Student: The target is a hydrolase from Cyanobacteriota, and the binder is a 71-residue minibinder.

Target sequence: MTQGQPKVIFLDAVGTLFSVKGSIGGVYSQIANDFGVRVPAETINSHFFSCLKVSPPPIFPNVEEKDIPGEEFNWWQNISYKTFGKSGVLEHFSDFSAFFSELYIHFGMAEPWFVYADVFTSLKRWQKMGIDLGIISNFDSRIYSVLEGLELRDFFSSVTISTQVGVAKPDPKIFAIALEKHNCCASEAWHIGDSISKDYQASKKAGLRGIWINRQQ

Starting design: MTPEEREVKRKILEVIKEVAKRPEDQRALRRLFVDGLFPQIVLIARHKTEAEFRRFLRRFIRRALRRIQAQ

Predicted complex (target, then binder):
Amino acid sequence: MTQGQPKVIFLDAVGTLFSVKGSIGGVYSQIANDFGVRVPAETINSHFFSCLKVSPPPIFPNVEEKDIPGEEFNWWQNISYKTFGKSGVLEHFSDFSAFFSELYIHFGMAEPWFVYADVFTSLKRWQKMGIDLGIISNFDSRIYSVLEGLELRDFFSSVTISTQVGVAKPDPKIFAIALEKHNCCASEAWHIGDSISKDYQASKKAGLRGIWINRQQ
Amino acid sequence: MTPEEREVKRKILEVIKEVAKRPEDQRALRRLFVDGLFPQIVLIARHKTEAEFRRFLRRFIRRALRRIQAQ
Repeated sequence: MTQGQPKVIFLDAVGTLFSVKGSIGGVYSQIANDFGVRVPAETINSHFFSCLKVSPPPIFPNVEEKDIPGEEFNWWQNISYKTFGKSGVLEHFSDFSAFFSELYIHFGMAEPWFVYADVFTSLKRWQKMGIDLGIISNFDSRIYSVLEGLELRDFFSSVTISTQVGVAKPDPKIFAIALEKHNCCASEAWHIGDSISKDYQASKKAGLRGIWINRQQ
Repeated sequence: MTPEEREVKRKILEVIKEVAKRPEDQRALRRLFVDGLFPQIVLIARHKTEAEFRRFLRRFIRRALRRIQAQ
């Protein structure tokens, strides 16, 4: 390997490779409207992030791998339930379970996501250079169907997600798990992400080269 | 494939035939629901009665069909 070229580049997913079209609250509001429940997108978006902030991390210690998707489903259902509860419209649903089922599967599709304009060009360039590509994300097991639907899956030789490995960014253990999949040391790897604390600072603390990507310009 | 998964697949295929007339639409819906989203649909089935699950499938597959036909 040449000096300055890593053996592997790890990337965060949401906010780095792809993001939701519009807002989370916009998607929630649109699907709620399909169920006859009207609530402003801004209201839902605000309550969603406040509920997410106070929720336990999306990790499930002592849960067998086969049972993790059920824990992911319940974790998100609880957040959605609280979000619509705080919005004052929870009782307007005749069947909240049906609403949540549709919302849940929708975010496993490609349709609510867009891929950032520089992503395919950058991934193809690194792949041509012989650099391995991996994902390190605090996402759930739906990431695989999302990556497939966005035509991103085949670029990545590893996918490390917090719900499956039982540890989340900024914990250095998640970076160590990802590095082990590539048989490389931290100094041979980059980590690219949009969160200063969870990606940039955390990866540097774990011994990787952290690269902060600013998606707000 | 587990017995549970075979039963879910059978129900998906039944609803696809119920709501979609054209073979190309049926193929597109099978690709989306049997090949792409299948693990999530199996998970949803575990949280529902038979009647609830069929109602979910009809609603969601009809929505997907309308998007396919609008293209």

Where do they meet?

Tutor: On a mostly helical surface, where the target's Phe73, Tyr104, Ile105 and Met109 offer nonpolar contacts and Asp34, Glu102 and Glu111 add negative charge. The binder faces it with its second and third helices. All structures and binding effects here are computed, not measured.

Student: Does R22S sacrifice binding strength?

Tutor: No, predicted strength is preserved. Neither arginine nor serine in this binder loop keeps contact with the target. Without a gain, the mutation is not carried forward.

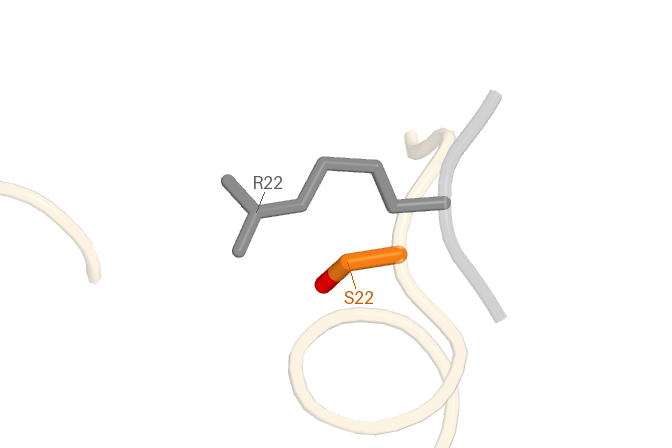
R22S, with no target residue near enough to draw; close-ups show old side chains in gray, new ones in orange and target residues in blue. Here and below, any dashes link polar atoms that lie close in one sampled model; the description keeps to bonds found in a majority of the models.

Student: In short, what is the expected effect of R63F?

Tutor: It is expected to have little effect. The binder's Arg63, in the third helix, forms salt bridges with the target's Asp34 and Glu102, whereas phenylalanine only grazes His106 and Met109. The pose shifts and the binder's Arg31 pairs with the target's Glu148, which may compensate. Arg63 stays.

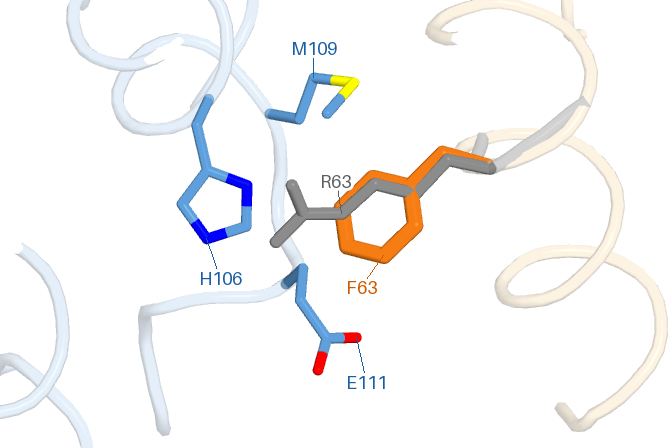
R63F near the target's His106, Met109 and Glu111, with the old binder overlaid on the new pose.

Student: Suppose I introduce R55L. What happens to binding?

Tutor: Predicted binding decreases, so Arg55 stays. Neither side chain at this third-helix position steadily touches the target, so direct contacts don't explain it. Among changes elsewhere, the binder's Gln40 loses its hydrogen bond to the target's Ser145.

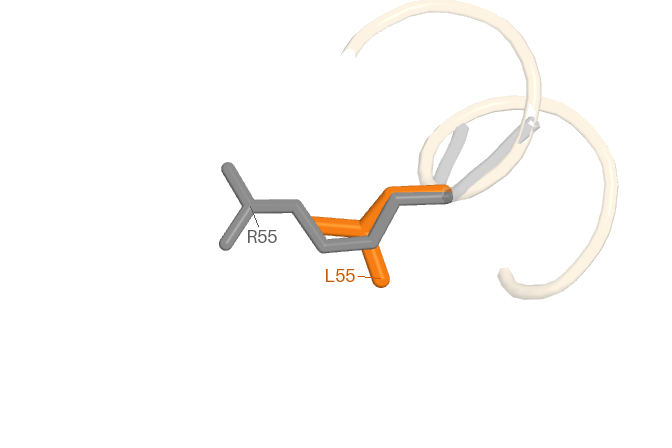
R55L, with the old binder overlaid on the new pose and no target residue near enough to draw.

Student: Does R59M cost binding strength?

Tutor: Yes, modelled strength falls. The binder's Arg59, in the third helix, hydrogen-bonds to the backbone of the target's Asp34, rests against Phe35 and forms a salt bridge with Glu102. Methionine merely brushes Glu102, and probably suffers for lacking both charge and hydrogen-bond donors.

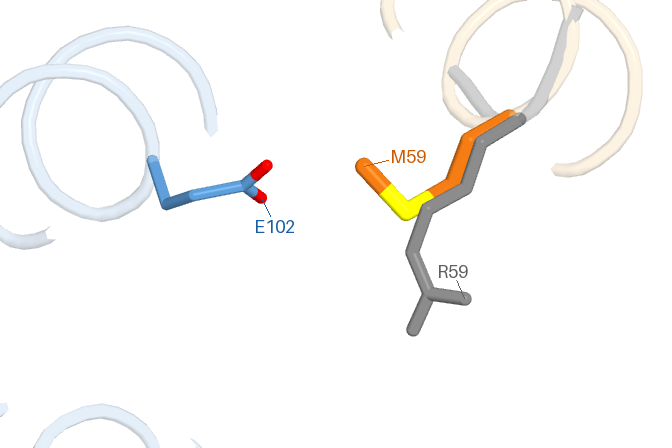
R59M beside the target's Glu102, with the old binder overlaid on the new pose.

Student: What effect should I expect from L32R?

Tutor: It is expected to diminish binding. The binder's Leu32, in the second helix, sits against the target's Met109, which arginine hardly contacts. A charged group likely suits that nonpolar neighbor poorly. The start remains the best design so far.

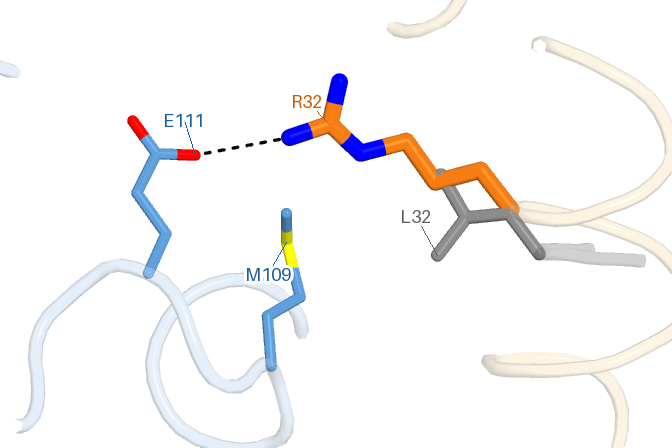
L32R near the target's Met109 and Glu111.

Student: What happens if I introduce L43V?

Tutor: Predicted binding increases greatly, making this the best design so far. Both side chains at this second-helix position meet the target's Pro69, Phe73 and Tyr104, but the binder's Ile44 now reaches Tyr104 too. The shorter valine may let the helix settle more snugly. L43V is carried forward.

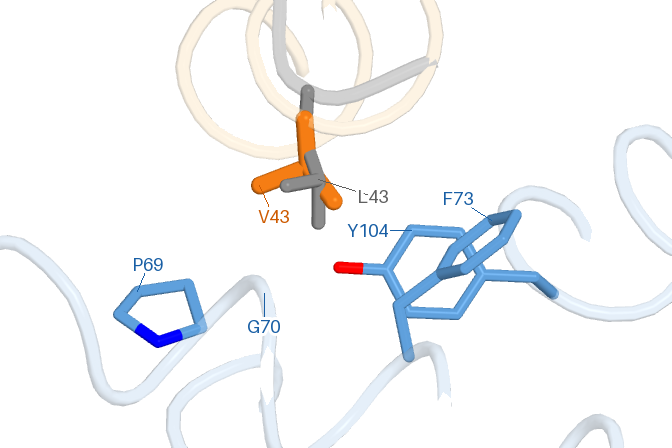
L43V among the target's Pro69, Gly70, Phe73 and Tyr104.

Student: Does adding L37Q sacrifice strength?

Tutor: No, computed strength holds. The binder's Leu37, in the second helix, contacts the target's Ile105, Gly108 and Met109. Glutamine keeps Ile105 and Met109 and hydrogen-bonds to the Gly108 backbone. The binder's Gln40 and Phe56 lose touch with Ile105, so gains and losses may cancel. Leu37 stays.

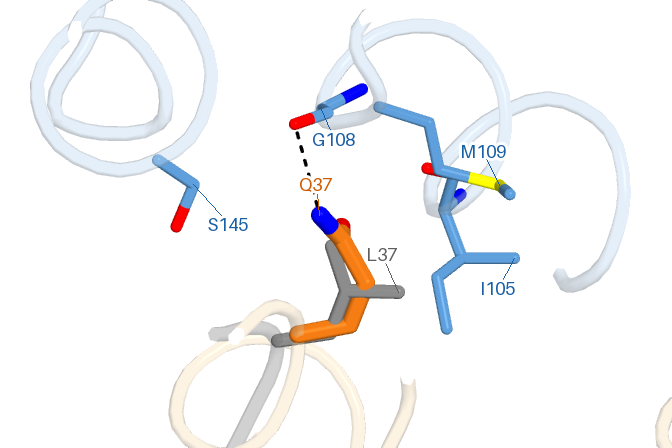
L37Q with the target's Ile105, Gly108, Met109 and Ser145.

Student: And the expected effect of L37I?

Tutor: Essentially none is predicted, so leucine stays. Of leucine's target partners, isoleucine retains only Ile105. Together with the glutamine result, that suggests a tolerant position.

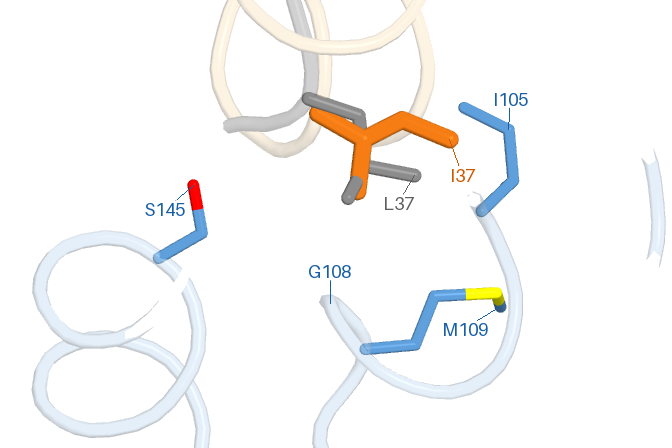
L37I with the target's Ile105, Gly108, Met109 and Ser145.

Student: Say I introduce L32F. What happens?

Tutor: Modelled binding decreases, and Leu32 is retained. Phenylalanine loses leucine's contact with the target's Met109 and finds no steady replacement. Since arginine also does worse, leucine's shape seems to matter as well as its nonpolar character.

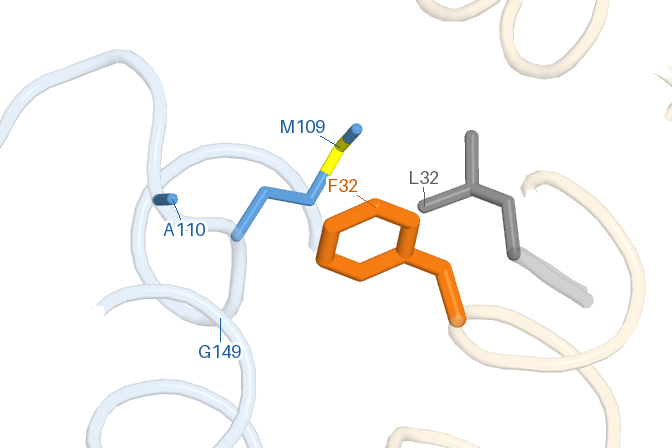
L32F near the target's Met109, Ala110 and Gly149.

Student: Does R63G give up binding strength?

Tutor: No, predicted strength is preserved, although glycine loses the salt bridges to the target's Asp34 and Glu102 and has no lasting contact. As with phenylalanine, those bridges look dispensable, perhaps because water serves these charges nearly as well. With no gain, Arg63 stays.

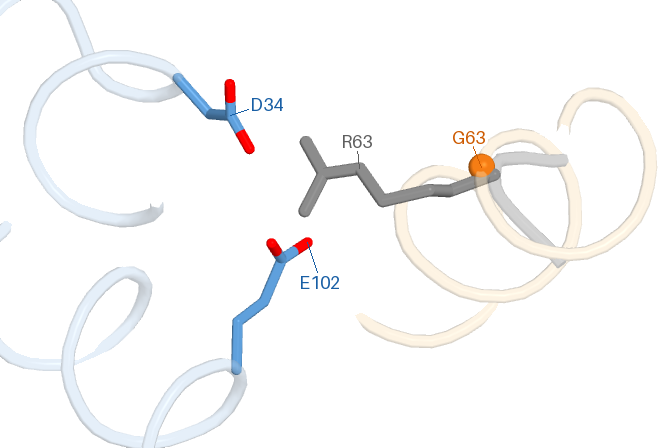
R63G with the target's Asp34 and Glu102.

Student: Briefly, what is I44H expected to do?

Tutor: It is expected to diminish binding sharply. The binder's Ile44, in the second helix, nestles against the target's Ser101, Tyr104 and Ile105. Histidine keeps only Ser101, adding a hydrogen bond to it. The pose shifts, and the binder's Leu37 and Gln40 also lose Ile105. A polar ring apparently cannot replace this hydrophobic packing, so Ile44 stays.

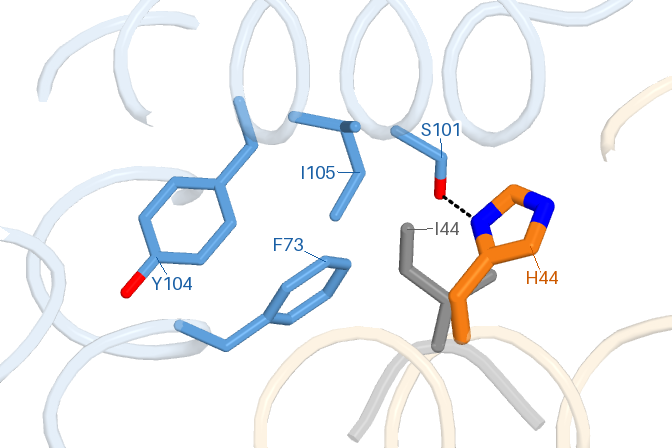
I44H among the target's Phe73, Ser101, Tyr104 and Ile105.

Student: What happens to binding with R67Y?

Tutor: Predicted binding increases. The binder's Arg67, in the third helix, only skims the target's His106, Met109 and Glu111 in the L43V design, while tyrosine lies against Glu111. Its ring may offer a steadier surface, though contacts also rearrange elsewhere: the binder's Gln40 switches its hydrogen bond from the target's Ser145 to Ser141. R67Y joins L43V in the best design so far.

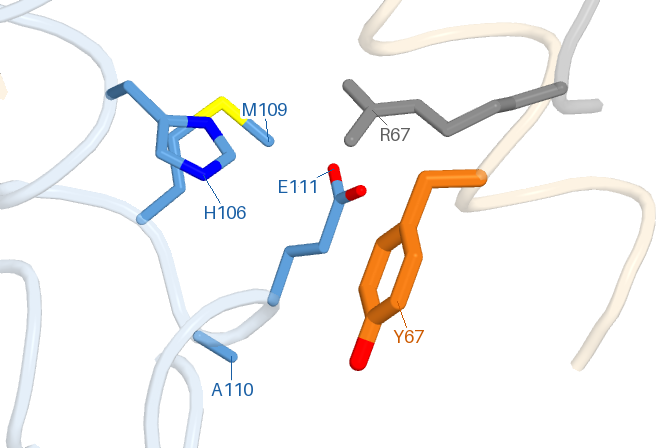
R67Y beside the target's His106, Met109, Ala110 and Glu111.

Student: Does K48S sacrifice strength?

Tutor: Yes, computed strength drops, so Lys48 stays. From a binder loop, this lysine hydrogen-bonds to the target's Ser101. Serine holds no contact, probably because it is too short to reach.

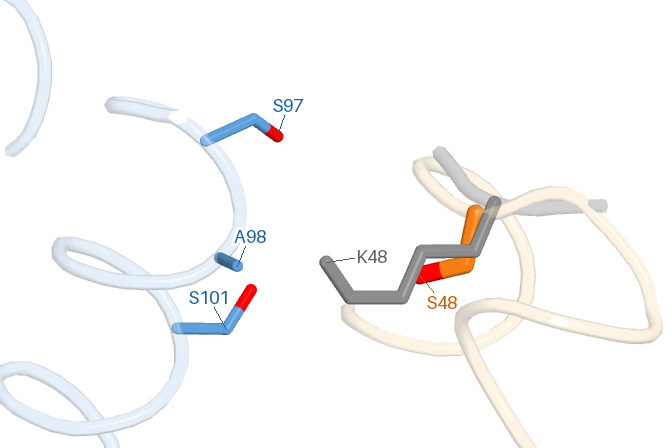
K48S near the target's Ser97, Ala98 and Ser101.

Student: What is the expected effect of H47R?

Tutor: Binding is expected to stay about the same. Both side chains at this second-helix position lean on the target's Phe73. Arginine adds a hydrogen bond to the target's Asn74, but restraining a flexible side chain may offset that benefit. His47 stays.

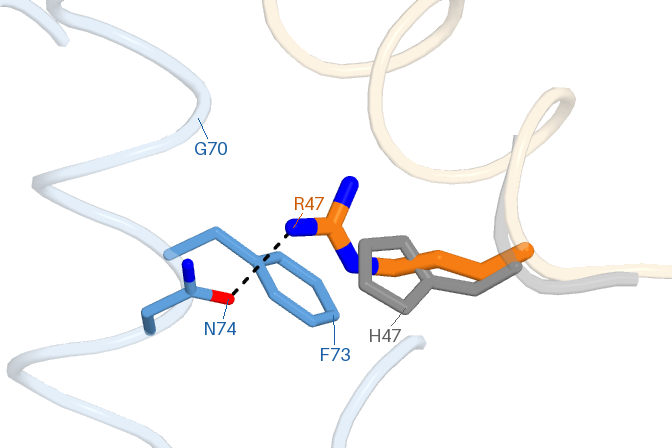
H47R with the target's Gly70, Phe73 and Asn74.

Student: And if I introduce F60V?

Tutor: Predicted binding increases, and the mutation is kept. The binder's Phe60, in the third helix, contacts the target's Glu102, Ile105, His106 and Met109, whereas valine keeps only Glu102 and Ile105. Less bulk may help its neighbors settle: the binder's Arg63 gains hydrogen bonds to the target's Gln30 and His106.

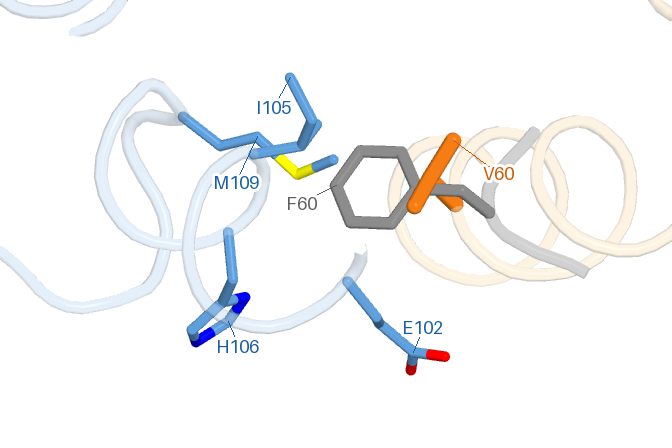
F60V among the target's Glu102, Ile105, His106 and Met109.

Student: Which design is best overall?

Tutor: The one combining L43V, F60V and R67Y, which has a confidently predicted interface and ranks far above the start.

Its sequence: MTPEEREVKRKILEVIKEVAKRPEDQRALRRLFVDGLFPQIVVIARHKTEAEFRRFLRRVIRRALRYIQAQ

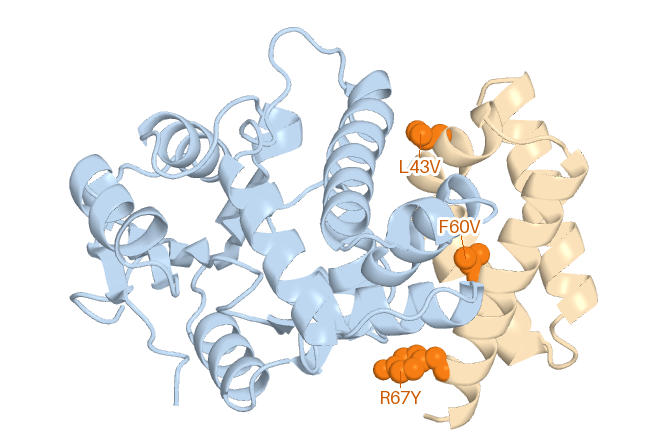
The final complex, with the target pale blue, the binder pale orange and side chains that differ from the start as orange spheres.

Student: So what does this target want from a binder?

Tutor: The predictions favor well-fitted aliphatic side chains: the binder's Val43 against the target's Pro69 and Phe73, Ile44 and Val60 against its Ile105, and Leu32 against its Met109. Around these, they favor long polar side chains, with the binder's Arg59 reaching the target's Glu102 and Lys48 its Ser101, plus an aromatic Tyr67 beside its Glu111.

Binder positions 22, 37, 47 and 63 tolerate the substitutions tried, and an extra hydrogen bond does not assure a gain. The predictions disfavor histidine at 44, arginine or phenylalanine at 32, serine at 48, methionine at 59 and, for unclear reasons, leucine at 55.